Swapping side chains on a nanobody against an EthD family reductase

The target is a bacterial EthD family reductase, possibly just one domain of the full protein. The site combines helical segments with neighbouring loops in the C-terminal part of the chain, and the binder is a 112-residue nanobody (VHH).

Target sequence: MGNYTMVVFTSPVEGREDDYNDWYDNQHLGDVIAAAGFDRAERLRLTDIGTPTAGLHRYLALYQVETDDPESAWKGLLAAAGTDAMPMSDAIDLEKSSIGLFETITERRADR

Starting nanobody: EVQLVESGGGLVQAGGSLRLSCVASGIDIIFDNMAWYRQPPGNERDWVATIFGNATFYADSVKGRFTVSRDNAKNTLYLQMNSLEPEDTATYYCWDKDDEIWGQGTLVTVSS

Computed backbone of the complex, before any changes:
């Protein structure tokens, strides 16, 4: 049993940012959770605070699950993508996307 | 050793059709993020089409004429090219984004 986070960097097609965000927020996030069995997800937008490393995507999605079978989550995602269970938008620039599944190896809290 | 080997290129008249194949060995490409690129003579390599899971994406210049597909049983990626134009003349490359492997290319020549 382990804790995993799927890390997904994506970008909108130029001129399609509103369509991309609407699809991602209102449909895609939930479809990925359902298809892969994730417990929760969040979308993040890169801030201009500090000096971000060049080449970072402006948008990131994090999906979290506690499981003894992380490969099943990955396979579930792939089997669903592009089906009625997970319709894909043409507003996402998939060529520029990056995706990886990470395992939590150390966790610390700020108190006590 | 992991290899991608393209085939199916050749000389075809404008308006004709070709089906390119990309056979993978040493890896299983089932649901991999795969793409076709092409390099016209004397030009840079251009993106043509992507398949991710069951989702497909196309460059505007080929949309409606080209279809990317995958046969999991044969570990093979296809590009069906219809209504070919002289501007489609190029060396076509198969690319597996997940493994970062390129094929050797297959030449397509479209005569007017």
């Amino acid at each position: 049993m382990g804790n995993y986070t799927m890390v997904v960097f994506t970008s909108p097609v130029e001129g399609r940012e509103d369509d991309y965000n609407d699809w991602y927020d209102n449909q895609h996030l939930g479809d990925v959770i359902a298809a892969a069995g994730f417990d929760r997800a969040e979308r993040l937008r890169l801030t201009d605070i500090g000096t971000p490393t060049a080449g970072l995507h402006r948008y990131l999605a994090l999906y979290q699950v506690e499981t003894d079978d992380p490969e099943s989550a990955w396979k579930g995602l792939l089997a669903a993508a592009g089906t009625d269970a997970m319709p894909m938008s043409d507003a996402i620039d998939l060529e520029k996307s990056s995706i990886g599944l990470f395992e939590t190896i150390t966790e610390r809290r700020a108190d006590r | 050793e992991v290899q991608l080997v393209e085939s199916g290129g050749g000389l075809v008249q404008a308006g004709g059709s070709l089906r390119l194949s990309c056979v993978a060995s040493g890896i299983d490409i089932i649901f991999d993020n795969m793409a076709w690129y092409r390099q016209p003579p004397g030009n840079e390599r251009d993106w043509v089409a992507t398949i991710f899971g069951n989702a497909t994406f196309y460059a505007d210049s080929v949309k409606g004429r080209f279809t990317v597909s995958r046969d999991n049983a044969k570990n093979t990626l296809y590009l069906q090219m219809n209504s070919l134009e002289p501007e489609d003349t190029a060396t076509y490359y198969c690319w597996d984004k997940d493994d970062e492997i390129w094929g050797q290319g297959t030449l397509v020549t479209v005569s007017s």

Numbering runs sequentially along each chain and follows no antibody scheme. All the structures and binding changes here are a computational model's predictions, and none is an experimental observation.

In the starting complex, the nanobody's CDR2 lays F52, N54, A55 and F57 across the target between L78 and L94, while F31 in CDR1 rests on target L78. Framework residues Y37 and W47 meet target E95, and K97 in CDR3 hydrogen bonds to the backbone of target E95 and S97. Each mutant is built on the best design so far, the incumbent, and compared with it.

The first mutant pairs I29L with F31Y in CDR1, and it comes out ahead in the prediction. Position 29 has no lasting target contact with either side chain. Position 31 trades its contact with target L78 for one with K75, and its own backbone now hydrogen bonds to target W74. Nanobody F52 also picks up target L77. The loop seems to sit better against the helix, though the credit can't be divided between the swaps here. Both are kept.

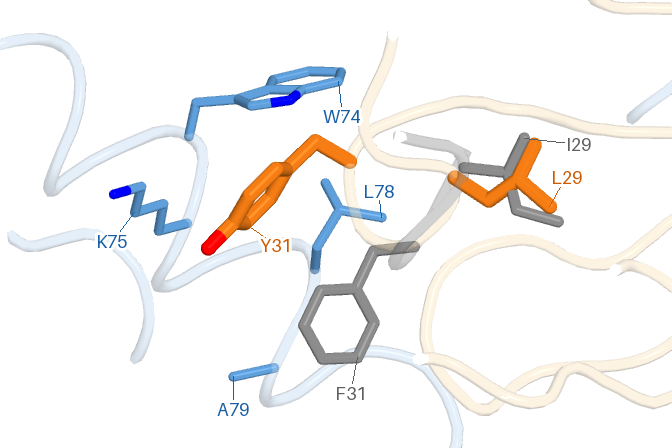
F31Y, made with I29L, near target W74, K75, L78 and A79, with the old side chain gray, the new one orange and target residues blue. These views use one predicted model apiece and draw its polar contacts as dashes; the text counts only contacts that most of the models share.

With A55F in CDR2, predicted binding is greatly reduced. The alanine sits against target M88, whereas the phenylalanine mutant can't be placed reliably on the target. A likely reading is that this spot has room for a methyl group but not for a ring. A55 stays.

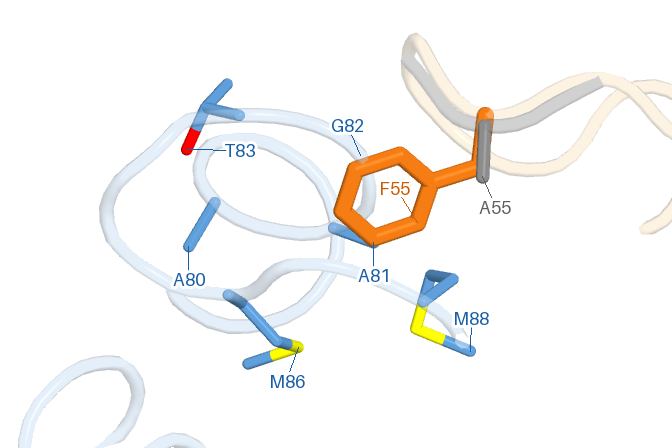
A55F laid onto the earlier pose, near target A81, G82, T83 and M88.

Combining F52L and A55V in CDR2 puts the design far behind in the prediction. In the incumbent, F52 lies among target W74, L77, L78, A81 and L94, and A55 meets M88. The mutant has no dependable binding geometry. Leucine may cover that greasy patch less well, or branched valine may crowd its neighbours, and the pair can't tell us which. Neither is kept.

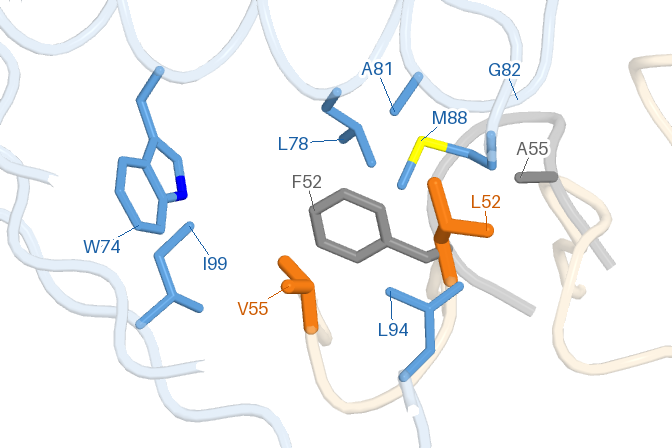
F52L and A55V with target W74, L78, A81, M88 and L94.

F52N on its own sharply reduces predicted binding. A small polar amide replaces the ring that lies against target W74, L77, L78, A81 and L94, and the model no longer settles on a complex. Those partners are largely nonpolar, so the phenylalanine probably supplies hydrophobic burial that asparagine can't. F52 stays.

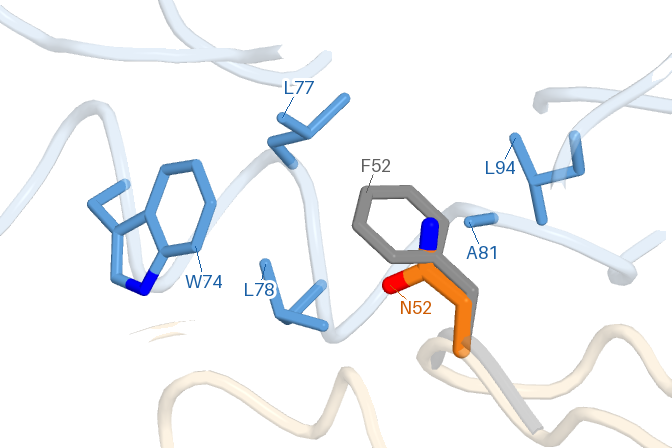
F52N laid onto the earlier pose, among target W74, L77, L78, A81 and L94.

The CDR2 swap N54G comes out far behind in the prediction. N54 hydrogen bonds to the backbone of target A79 and A81, makes a main-chain to main-chain bond with A81, and leans on G82 and T83. With glycine, the placement becomes uncertain. Glycine could still make the main-chain bond, so I suspect lost side-chain contact or a floppier loop. The incumbent stands.

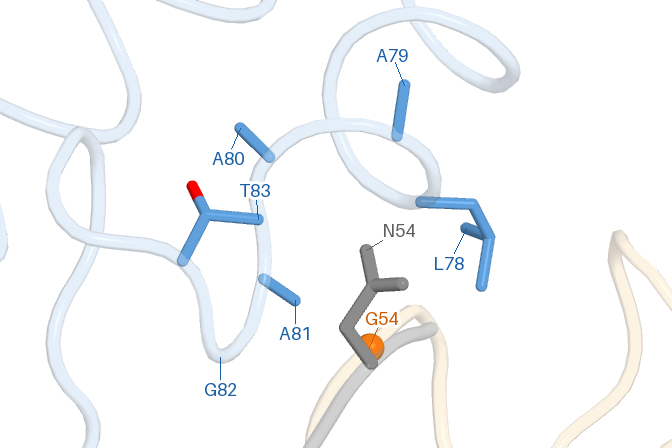
N54G laid onto the earlier pose, beside target A79, A81, G82 and T83.

Predicted binding is improved by F57Y, also in CDR2. The phenylalanine touches target M88, I92 and L94. Tyrosine gives up M88, keeps I92 and L94, and adds a hydrogen bond to the backbone of target S89. That suits a spot where nonpolar side chains lie next to an available peptide group, since the ring can stay in place while the hydroxyl finds a partner. Y57 joins the incumbent.

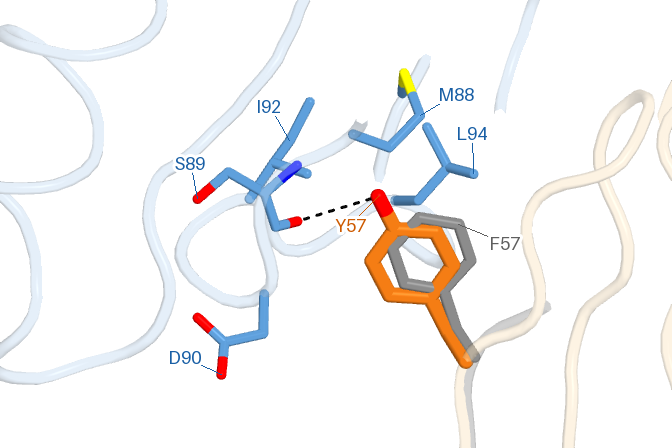
F57Y with target M88, S89, I92 and L94.

N54Y comes out ahead in the prediction. The asparagine's side-chain hydrogen bonds to the backbone of target A79 and A81 disappear, but the bond between the main chains at A81 survives, and the ring lies over target A79, G82 and T83. Those side-chain bonds are therefore replaceable. Taken with the glycine result, this suggests that covering these small residues is what counts. Y54 is carried forward.

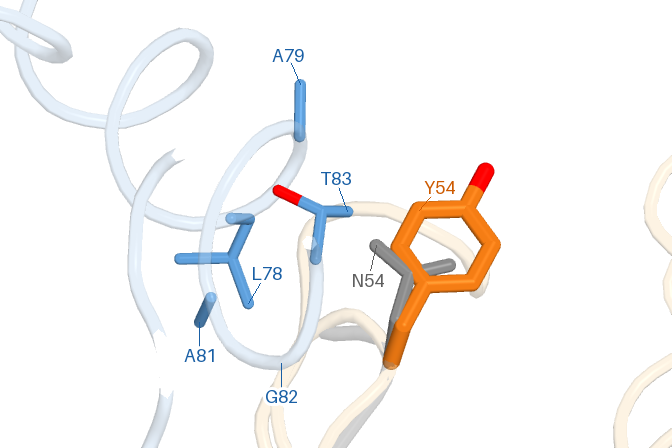
N54Y beside target A79, A81, G82 and T83.

A mutant with T50A and Y57R in CDR2 has much reduced predicted binding. In the incumbent, T50 hydrogen bonds to target E95, and Y57 bonds to the S89 backbone while resting on I92 and L94. No trustworthy complex emerges for the mutant. It removes a hydroxyl at one position and puts a charge beside nonpolar residues at the other, and either could be responsible. Both swaps are dropped.

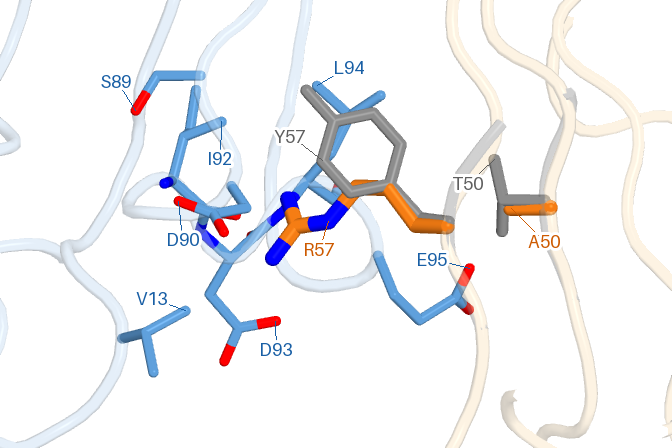
T50A and Y57R laid onto the earlier pose, near target S89, I92, L94 and E95.

D99N in CDR3 comes out behind in the prediction. Neither the aspartate nor the asparagine keeps up any contact with the target, so the contacts don't explain the loss. The incumbent is unchanged.

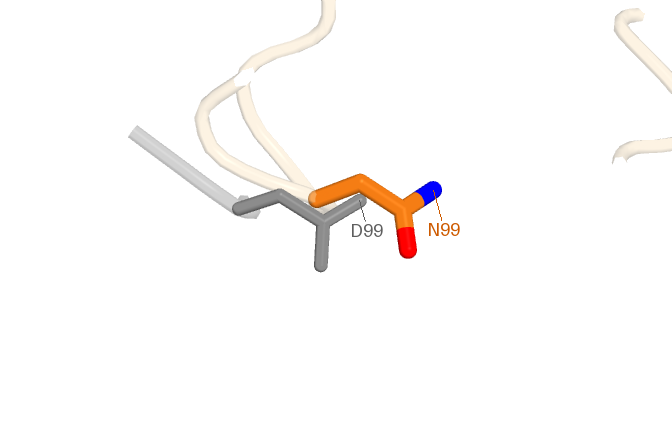
D99N, with no target residue close enough to be drawn.

Next door, D98N improves predicted binding. Both side chains only graze target W74. A neutral amide may be easier to accommodate beside that ring than a carboxylate, but the contacts show no difference to support this. N98 is kept.

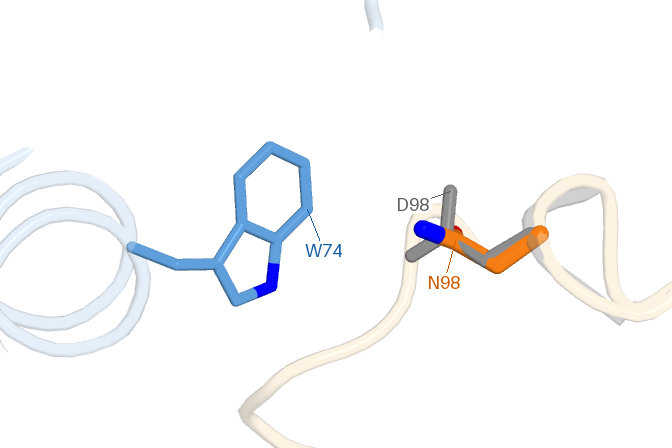
D98N near target W74.

The triple of D32S in CDR1 with D99N and E100G in CDR3 comes out ahead in the prediction. Position 32 goes from no persistent contact to brushing target L78, and positions 99 and 100 still don't engage the target. The mutant sheds negative charge, which might help against an acidic protein. But D99N alone reduced predicted binding in an earlier background, so that is no general rule, and no single swap can claim the gain. All three are carried forward.

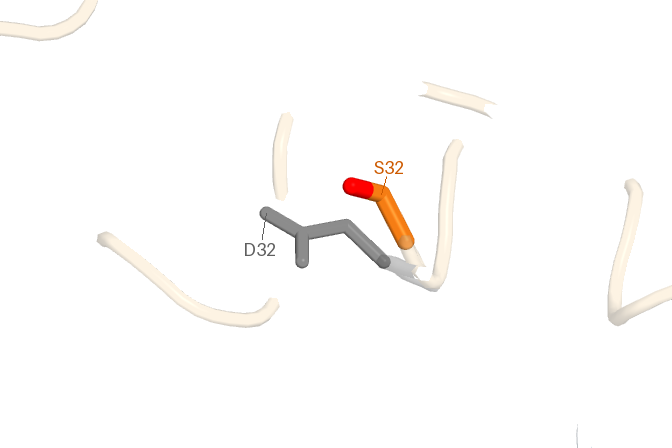
D32S, with no target residue close enough to be drawn.

Y57E leaves the design far behind in the prediction. The tyrosine's bond to the target S89 backbone and its contacts with I92 and L94 are gone. The nanobody docks differently, with the glutamate hydrogen bonding to target W74 and lying against W74 and K75. A carboxylate is presumably a poor substitute for a ring on the original nonpolar patch, and the new contacts don't compensate. Y57 stays.

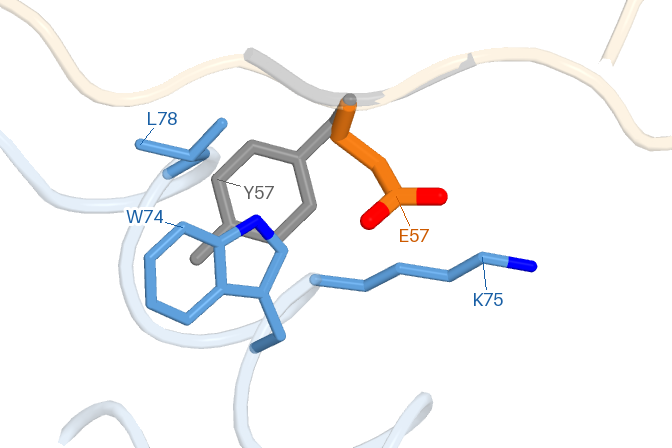
Y57E with the old binder laid onto the new pose, near target W74, K75 and L78.

Predicted binding is heavily reduced when Y31G in CDR1 is paired with T50S in CDR2. Y31 has its backbone bond to target W74 and its contact with K75, while glycine only skims W74 and L78. T50 by now just brushes target L94 and E95, and serine brushes L94 alone. Nanobody F52 gains contact with W74. The larger visible loss is at position 31, though the serine can't be cleared. Neither swap is kept.

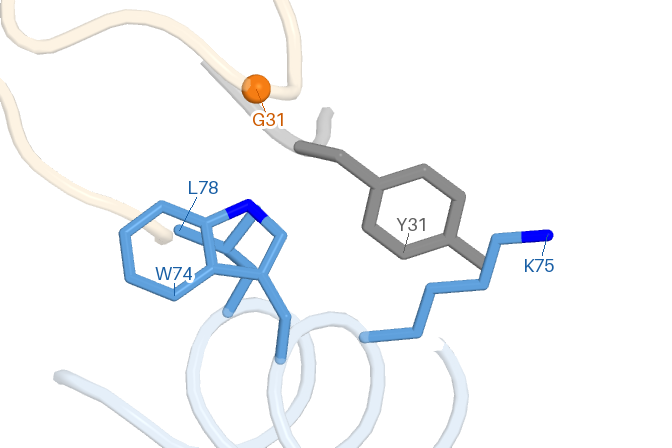
Y31G near target W74, K75 and L78.

Y31F alone comes out far behind in the prediction. The nanobody shifts on the target, and the phenylalanine holds no regular contact, losing both the W74 bond and the K75 contact. Only a hydroxyl has been removed, yet the lost bond belongs to the nanobody's backbone, so the hydroxyl probably helps indirectly by positioning the ring or the loop. This isolates a preference for tyrosine in the current background, and Y31 stays.

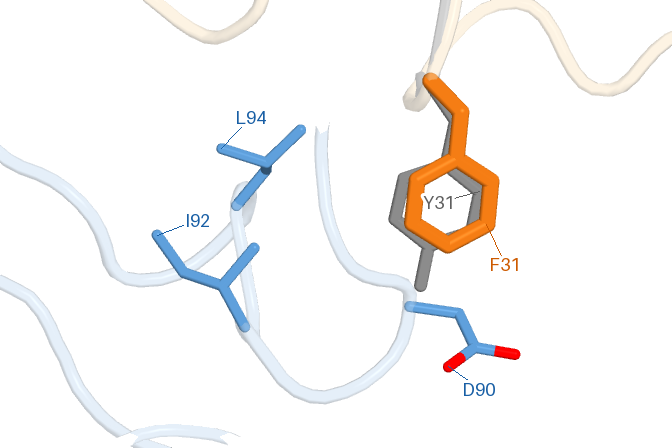
Y31F with the old binder laid onto the new pose, shown with target D90, I92 and L94.

For G53D in CDR2, predicted binding is strongly reduced. The glycine sits in glancing contact with target L78 and A81, and with aspartate the model finds no convincing placement. There may be no room for a side chain, or the turn may need backbone angles that glycine adopts most easily. G53 is retained.

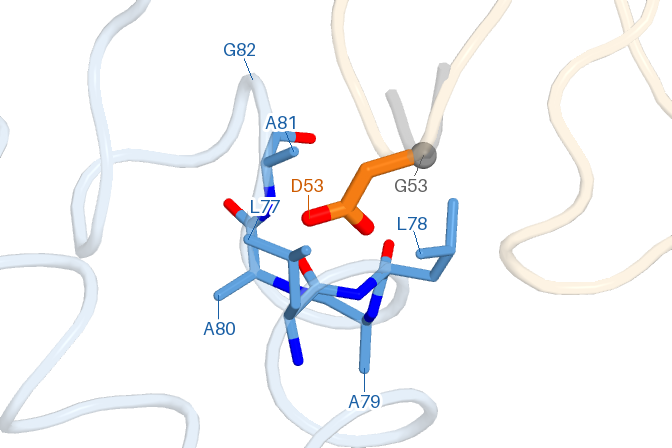
G53D laid onto the earlier pose, near target L78, A79 and A81.

W95F, at the base of the nanobody's CDR3, comes out behind in the prediction. Neither ring makes sustained contact with the target, but nanobody K97 loses its hydrogen bond to the backbone of target S97. The tryptophan may work as a prop that holds the lysine in position. It stays.

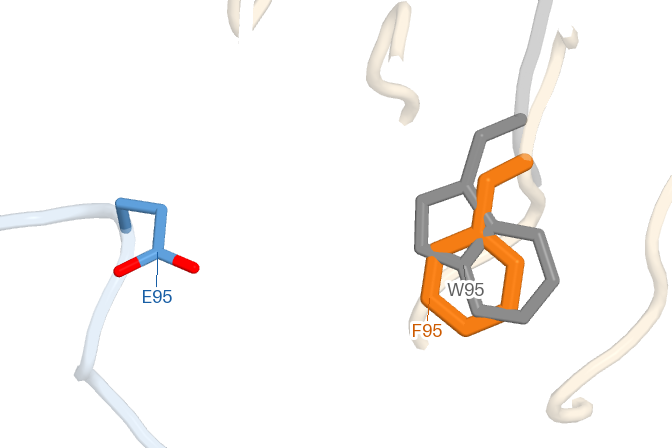
Nanobody W95F near target E95.

Swapping that lysine, K97Q, greatly reduces predicted binding. Lysine bonds to the backbone of target E95 and S97, and glutamine keeps only the S97 bond. Framework Y37 also loses its bond to the E95 side chain. A long side chain with a charged tip seems better able to bridge the backbone carbonyls and steady this corner of the interface. K97 remains.

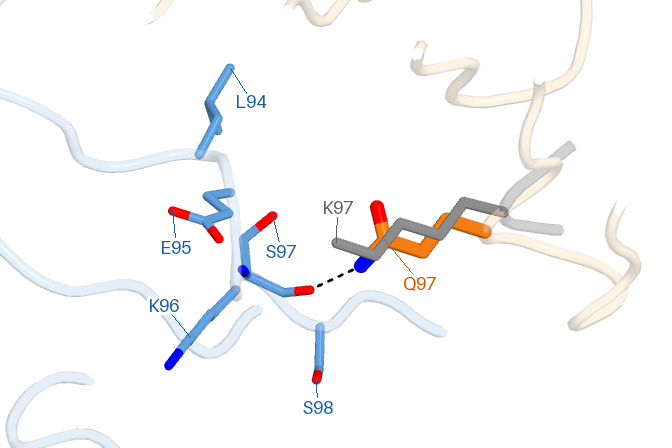
Nanobody K97Q beside target L94, E95, K96 and S97.

Y54Q and Y57F in CDR2, together with N98I in CDR3, come out far behind in the prediction. Q54 keeps the main-chain bond to target A81 and the contacts with G82 and T83, but loses A79. F57 regains target M88 and forfeits the S89 bond. I98 makes fuller contact with target W74, and nanobody K97 adds a bond to the L94 backbone. New contacts evidently don't guarantee a gain. The earlier preference for tyrosine at 57 makes Y57F a suspect, but the blame can't be apportioned, and all three are dropped.

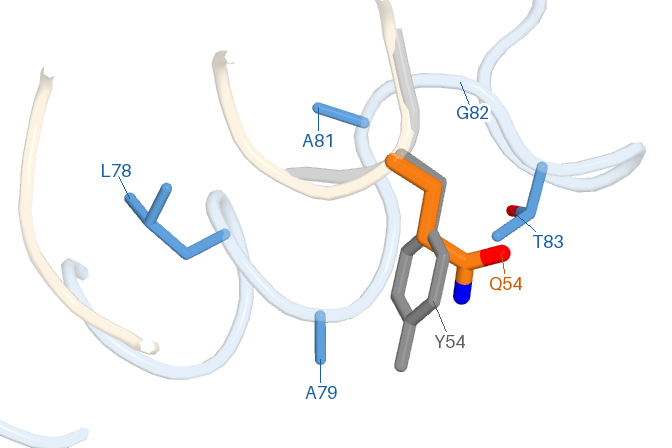
Y54Q beside target A79, A81, G82 and T83.

With G53R, predicted binding is much reduced. The glycine's light contact with target L78 and A81 gives way to a complex the model can't pin down. Since aspartate fares similarly with the opposite charge, space or backbone shape is a likelier cause than the sign of the charge. G53 stays.

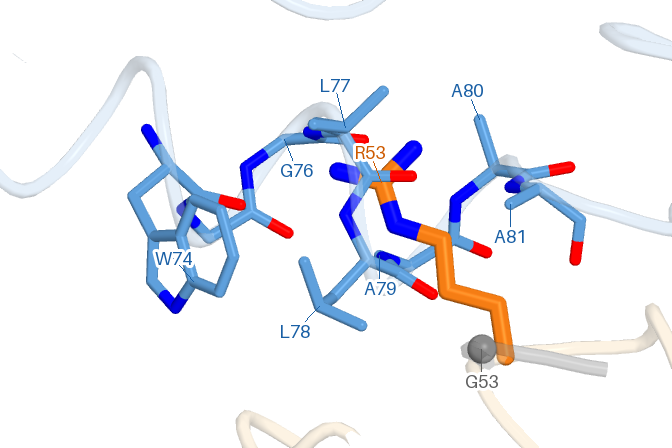
G53R laid onto the earlier pose, near target L77, L78 and A81.

The best design overall is the incumbent carrying I29L, F31Y, D32S, N54Y, F57Y, D98N, D99N and E100G. It comes out far ahead of the starting nanobody in the prediction, and its interface is modelled with confidence.

Final nanobody: EVQLVESGGGLVQAGGSLRLSCVASGIDLIYSNMAWYRQPPGNERDWVATIFGYATYYADSVKGRFTVSRDNAKNTLYLQMNSLEPEDTATYYCWDKNNGIWGQGTLVTVSS

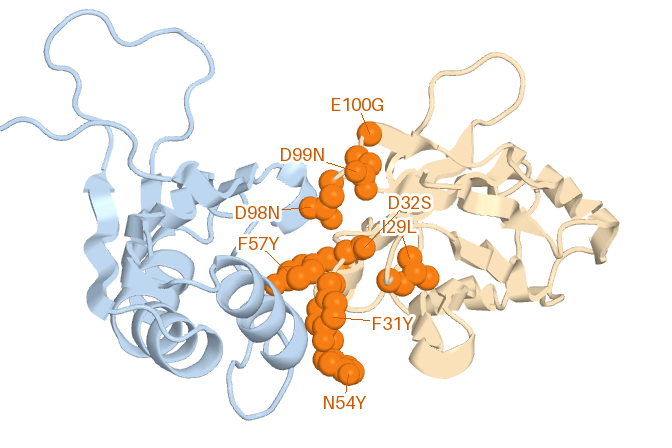
The whole final complex, with the target pale blue, the nanobody pale orange and the side chains that differ from the start as orange spheres.

For this target, the predictions favor a CDR2 in which aromatic rings alternate with very small residues. F52 covers target L77, L78, A81 and L94. Y54 lies over target A79, G82 and T83 while its main chain bonds to A81. Y57 rests on target I92 and L94 and reaches the S89 backbone. Between them, the model prefers glycine at 53 and alanine at 55, against target M88.

Around that core, the predictions favor tyrosine at 31 beside target W74 and K75, and lysine at 97 for the backbone of target E95 and S97, with nanobody W95 apparently supporting it. Framework Y37 and W47 meet target E95 from start to finish, though neither is swapped. Asparagine is preferred to aspartate at 98, for reasons the contacts leave open.

What the predictions argue against is a small polar residue at 52, a large or charged one at 53, glycine at 54, bulk at 55, an acid at 57, a neutral amide at 97, and losing the tyrosine hydroxyl at 31 or 57.